Mutations in a minibinder designed against a Flavobacterium acyl carrier protein

The target was an acyl carrier protein from Flavobacterium.

Target sequence: MNKQETIQELKAIVKPYILNQEAFDSLTEDTDFINDLKINSANLVDVILDIEEKYNILIDNESMERMINVKAAMAIIETKLAEKSSESPEK

Starting binder sequence: SEDAIIAAKNLKELAEIVADAGKLYEIVKGLEAPKEDKDMAFLFISLIPENYEKVKELYKNGVSPRSPEAMRPYNKVRHLHVALKLGVKKMQ

All structures and effects of mutations described here were inferred from computer predictions, not measured.

The first variant had methionine in place of the binder's Ala83, in the third helix, and was predicted to bind better than the starting design. Alanine had only grazed Val45 and Met64 of the target, whereas methionine settled against both and reached Leu44 as well. These residues form a nonpolar patch, and a long, flexible, hydrophobic side chain probably filled space that a methyl group had left open. This variant became the parent.

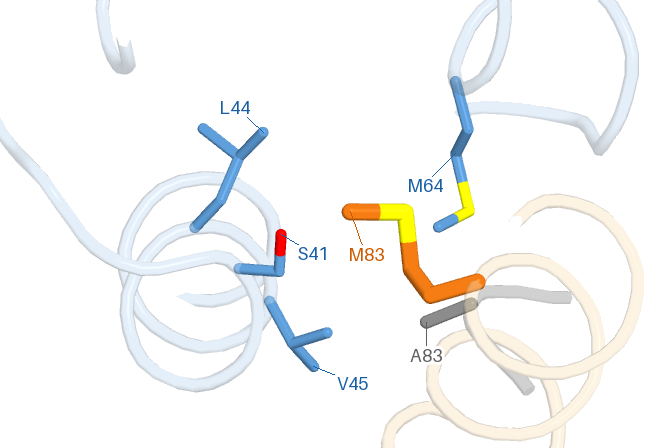
Methionine (orange) in place of the binder's Ala83 (gray), with the target's Ser41, Leu44, Val45 and Met64 in blue. In every panel, a dashed line is a polar contact in that particular model; only those that persist from model to model count as bonds in the text.

With glutamine in place of Arg78, in the same binder helix, predicted binding was far worse than the parent's. The arginine had only brushed the target's Leu58 and Asn61, and glutamine made no lasting contact. So faint an interaction hardly explains so large a loss. The positive charge may have mattered near this acidic target, but that is a guess. Arg78 stayed.

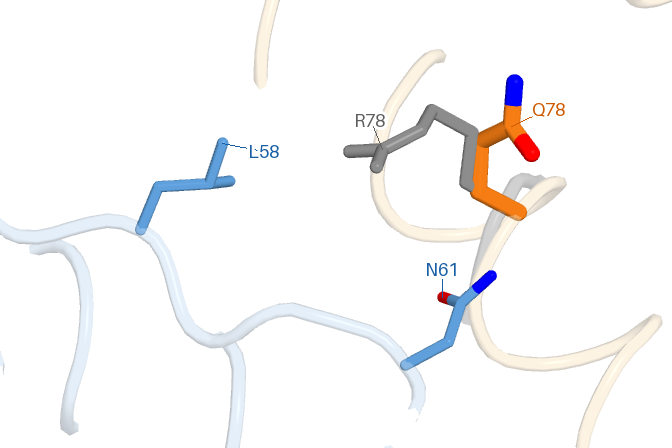
Glutamine in place of the binder's Arg78, shown with the target's Leu58 and Asn61.

Methionine in place of the binder's Arg72, earlier in the third helix, gave a variant predicted to bind much worse. The arginine had lain against the target's Leu49 and Glu53 and formed salt bridges with Asp50 and Glu53. The variant could not be placed on the target with confidence, so its contacts are unknown. Methionine can mimic the nonpolar stem of arginine but cannot pair with a carboxylate, which suggests that this acidic stretch needed the charged end. The parent was kept.

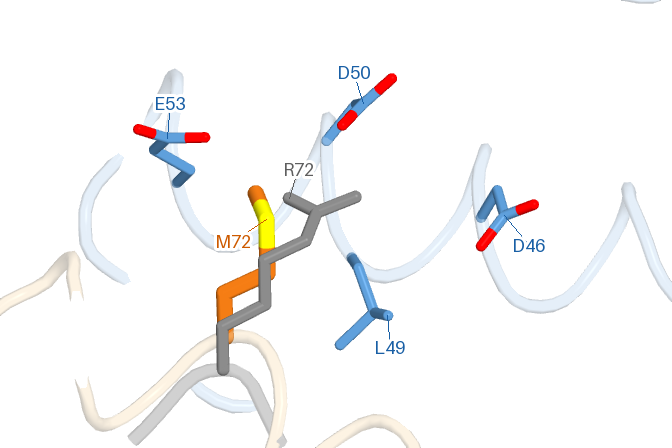
Methionine in place of the binder's Arg72, with Asp46, Leu49, Asp50 and Glu53 of the target.

The next variant carried proline in place of the binder's Val82 and was predicted to bind worse. Valine had rested on the target's Asn61 and Met64, but proline kept only Asn61, and a turn farther along, the binder's Leu86 came away from the target's Glu65. Proline lacks the amide hydrogen needed for helical hydrogen bonding, so a distortion of the third helix could account for both losses. The mutation was dropped.

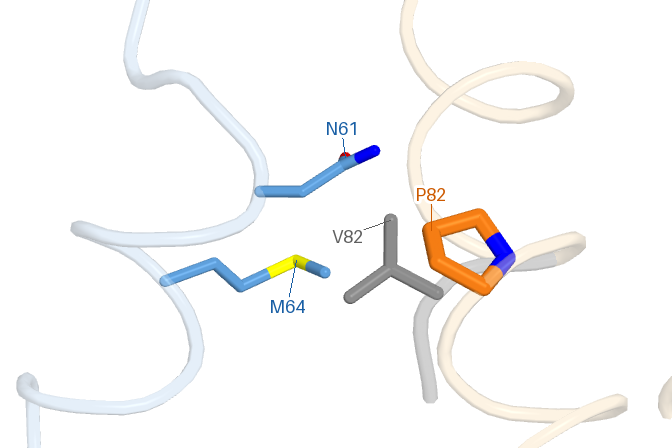
Proline in place of the binder's Val82, alongside the target's Asn61 and Met64.

Glutamine in place of Leu80, also in the binder's third helix, improved predicted binding. Both side chains lay against the target's Val45, so the contacts offer no explanation for the gain. Glutamine suits a helix and can rest its methylene groups on a nonpolar neighbor while its amide faces water, which may be why a polar residue was acceptable here. The new parent carried Met83 and Gln80.

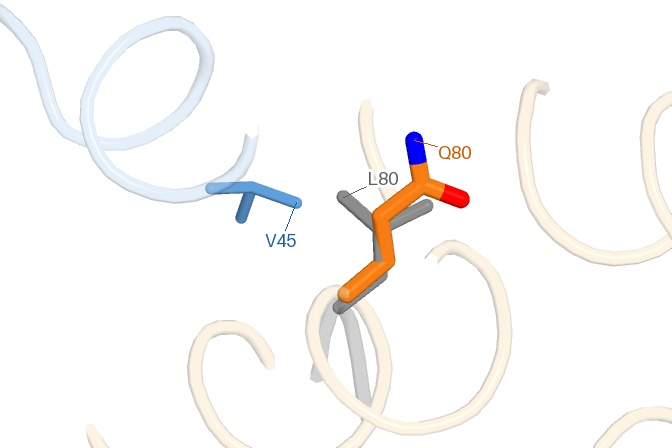
Glutamine in place of the binder's Leu80, next to the target's Val45.

A variant with leucine in place of Gly87, near the end of that binder helix, was predicted to bind about as well as the parent. Neither residue held a consistent contact with the target. Leucine generally favors a helix more than glycine does, but that brought no evident benefit in this background, and the parent remained as it was.

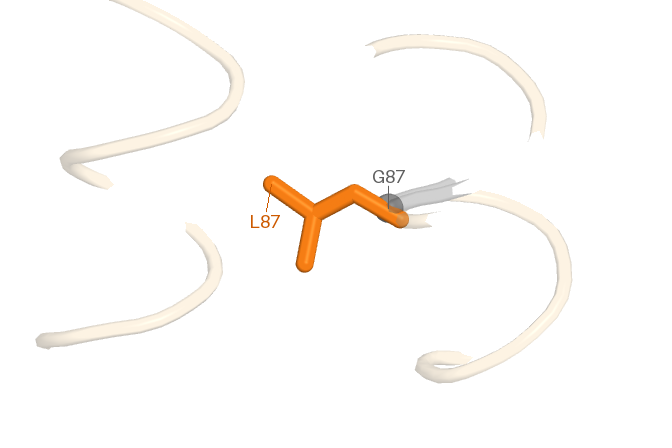
Leucine in place of the binder's Gly87, with no target residue near enough to be drawn.

Putting glutamine in place of the binder's Met83 made predicted binding far worse. In the parent, methionine sat on the target's Leu44 and Met64; glutamine touched Val45 and Met64 but no longer Leu44. Elsewhere, the binder's Met40 left the target's Ser41, and the binder's Arg72 lost a salt bridge that it had by now formed with the target's Asp46. Glutamine is nearly as long as methionine, so the likely problem was an amide pressed against a patch that offers it little hydrogen bonding. Met83 was retained.

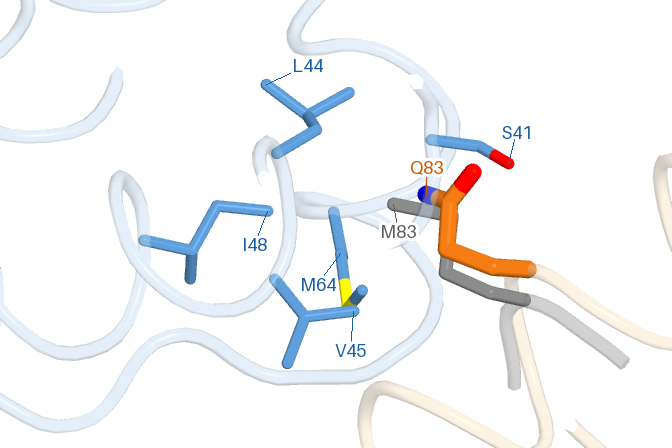
Glutamine in place of the binder's Met83, among the target's Ser41, Leu44, Val45, Ile48 and Met64.

Leucine in place of the binder's Arg78 was predicted to bind much worse than the parent. The arginine's contacts with the target's Leu58 and Asn61 had been marginal, yet without it the model found no reliable arrangement of the complex. A polar and a nonpolar replacement had now both fared badly. Each removed the positive charge and shortened the side chain, either of which might matter, though the contacts did not reveal why. The arginine was again kept.

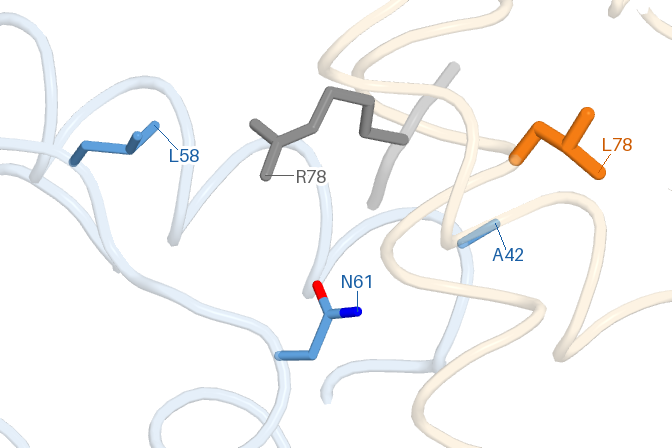
Leucine in place of the binder's Arg78, with the variant superimposed on the parent's pose and the target's Ala42, Leu58 and Asn61 drawn.

Tyrosine in place of His79, in the binder's third helix, also brought a large fall in predicted binding. Histidine had nestled among the target's Val45, Ile48, Leu49, Glu52 and Met64, with a hydrogen bond to Glu52. Tyrosine preserved all of this and reached Ile59, hydrogen bonding to its backbone. The binder's Arg78 gained a hydrogen bond to the target's Asn61, while the binder's Met83 moved from the target's Leu44 to Ser41. The larger ring may have disturbed the fit of the helix, but the contacts alone would not have suggested such a loss: a more extensive interface need not be a better one. His79 stayed.

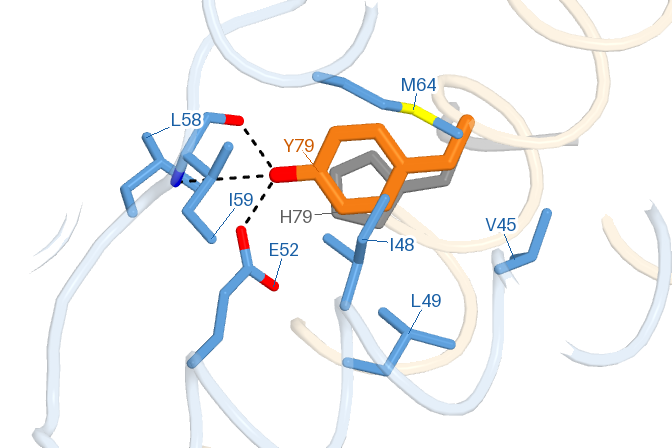
Tyrosine in place of the binder's His79, surrounded by the target's Val45, Ile48, Leu49, Glu52, Leu58, Ile59 and Met64.

Predicted binding was essentially unchanged with lysine in place of Pro68, near the start of the binder's third helix. Neither side chain engaged the target in any sustained way. Adding positive charge was apparently not enough in itself when it had no acidic partner to pair with, and the mutation was not carried forward.

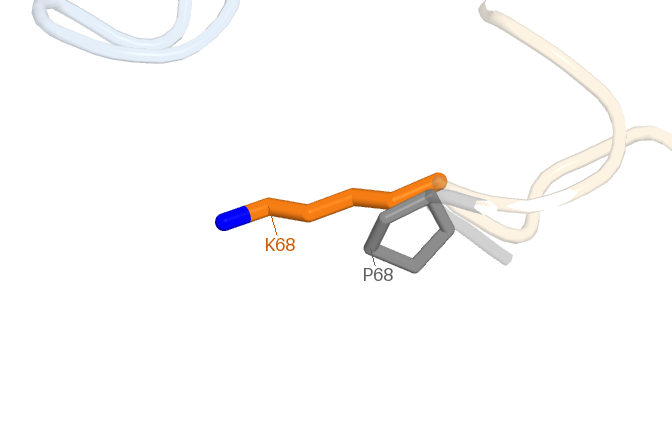
Lysine in place of the binder's Pro68, where no target residue lies close enough to be shown.

The variant with glutamine in place of the binder's Lys76 was predicted to bind worse. Lysine had stretched across the target's Leu49 and formed a salt bridge with Asp46. Glutamine kept the Leu49 contact but could not form the ion pair, and the binder's Arg72, a helical turn away, also let go of Asp46. Leaving that carboxylate without its positive partners was the probable cost. Lys76 was kept.

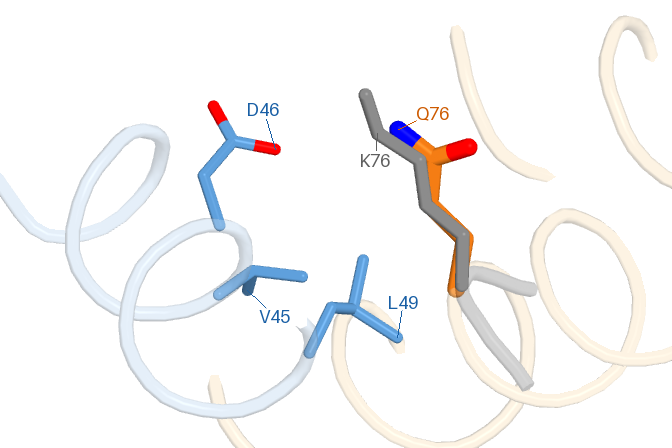
Glutamine in place of the binder's Lys76, with the target's Val45, Asp46 and Leu49.

Three binder mutations then came together: isoleucine in place of Met40 and alanine in place of Phe44, both in the second helix, and leucine in place of Gln80. The combination was predicted to bind worse. Met40 had covered the target's Asn40 and Ser41, whereas isoleucine only skimmed Ser41. Phe44 had lain on the target's Ser41 and Ala42, and alanine held neither, although the binder's Leu43 moved onto Ala42. Leu80 touched the target's Val45 as glutamine had, but the binder's Met83 lost the target's Leu44 and Met64. Thinner packing from both helices may explain the result, though no single mutation can be blamed. None was adopted.

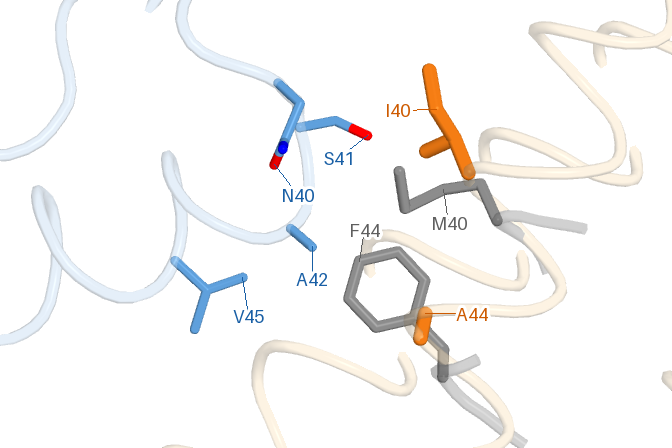
Isoleucine in place of the binder's Met40 and alanine in place of its Phe44, with the target's Asn40, Ser41, Ala42 and Val45.

With proline in place of the binder's Leu86, the variant was predicted to bind far worse. Leucine had leaned on the target's Glu65, which proline scarcely reached, and the binder's Met40 lost touch with the target's Asn40. As at position 82, proline probably disturbed the third helix besides removing a packing surface. The parent was unchanged.

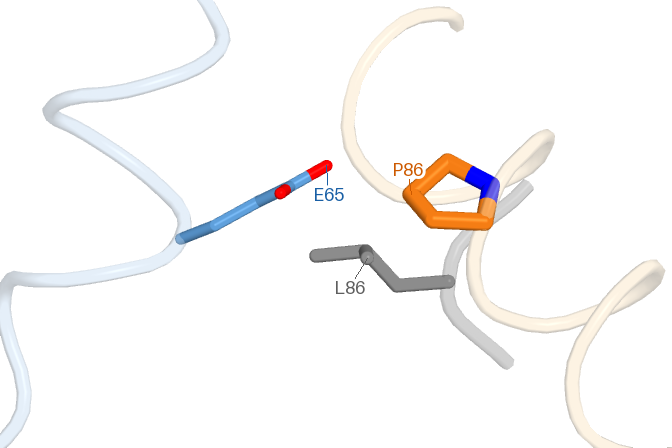
Proline in place of the binder's Leu86, beside the target's Glu65.

Another variant combined methionine in place of Leu43, tyrosine in place of Arg72 and glutamine in place of Met83 in the binder, and its predicted binding was much worse. Met43 sat more firmly on the target's Ala42 than leucine had. Tyr72, however, kept only the target's Leu49, giving up the salt bridges to Asp46, Asp50 and Glu53, and Gln83 traded the target's Leu44 and Met64 for Val45. The binder's Arg78 gained a hydrogen bond to the target's Asn61, and its Met40 slipped off the target's Ser41. Gln83 alone, and losing Arg72 alone, had each been very costly, so those were the likely causes, and the effect of Met43 could not be separated. The variant was set aside.

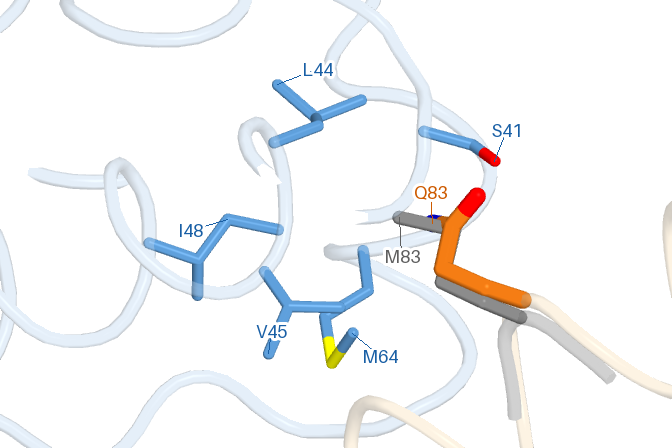
Glutamine in place of the binder's Met83, one of this variant's mutations, with the target's Ser41, Leu44, Val45, Ile48 and Met64.

Lysine in place of the binder's Arg72 was likewise predicted to bind far worse. It retained salt bridges with the target's Asp50 and Glu53, but lost the one with Asp46 and no longer lay against Leu49 or Glu53. Charge alone was therefore insufficient. Taken with methionine and tyrosine, this suggested that the site needed arginine's reach and its broad guanidinium group, which can engage several carboxylates at once. Arg72 remained.

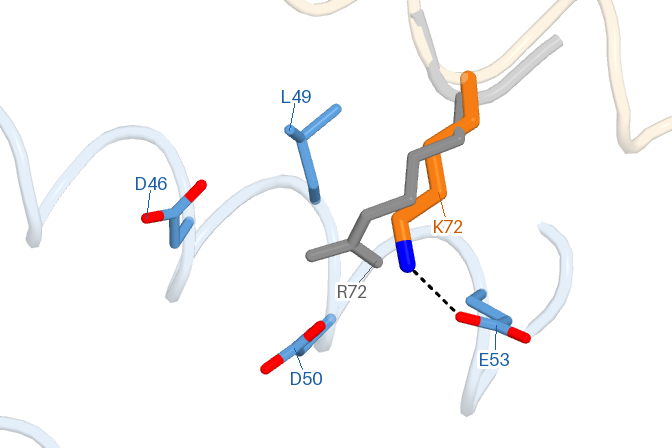
Lysine in place of the binder's Arg72, facing the target's Asp46, Leu49, Asp50 and Glu53.

A variant with valine in place of Phe44, leucine in place of Gln80 and leucine in place of Gly87 in the binder was predicted to bind better than the parent. Valine kept the target's Ala42 but released Ser41, which was now met by the binder's Leu87 and Met83. Leu80 rested on the target's Val45, as glutamine had. Removing the bulky ring may have let the third helix close in on Ser41. That would fit Leu87 having made no difference while Phe44 was present, and Leu80 having earlier trailed glutamine, but the credit belongs to the combination. All three mutations were kept.

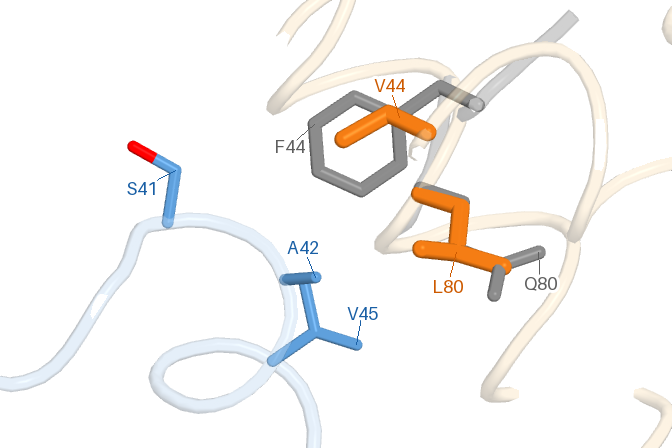
Valine in place of the binder's Phe44 and leucine in place of its Gln80, with the target's Ser41, Ala42 and Val45.

That variant was the best overall, with a confidently modelled interface, and was predicted to bind far better than the starting design. It differed from the start by Val44, Met83 and Leu87, position 80 having returned to leucine.

Final binder sequence: SEDAIIAAKNLKELAEIVADAGKLYEIVKGLEAPKEDKDMAFLVISLIPENYEKVKELYKNGVSPRSPEAMRPYNKVRHLHVMLKLLVKKMQ

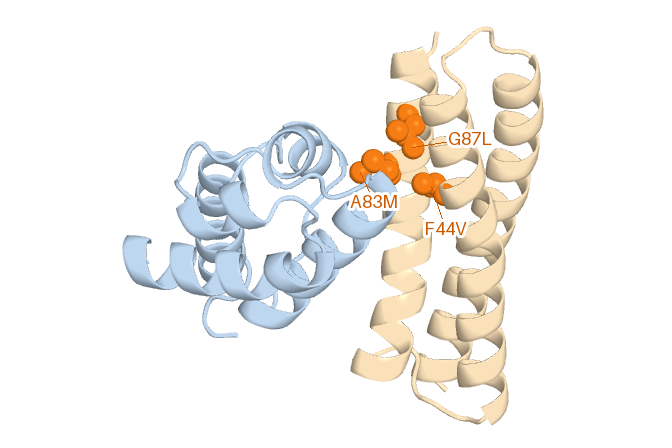
The whole final complex, with the target in pale blue, the binder in pale orange and the side chains that differ from the start as orange spheres.

Against this target, the predictions favored an unbroken third helix with a basic section followed by a nonpolar one. On the binder, they favored arginine specifically at 72, for the target's Asp46, Asp50 and Glu53, and lysine at 76, for Asp46, with both stems lying on Leu49. Histidine was preferred to tyrosine at binder position 79, where it hydrogen bonded to the target's Glu52, and arginine was preferred at 78 for reasons its contacts left unclear. Binder position 83 did best with a long hydrophobic side chain on the target's Leu44, Val45 and Met64, flanked by Val82 on the target's Asn61 and Met64 and Leu86 on its Glu65. Position 80 accepted leucine or glutamine, depending on the background.

Around the target's Asn40, Ser41 and Ala42, the favored arrangement was nonpolar packing from the binder's Met40, Val44 and Leu87, although none of these was shown to help on its own. The predictions argued against proline at binder positions 82 and 86, an amide at 83, a larger ring at 79, and removing the positive charge at 72, 76 or 78.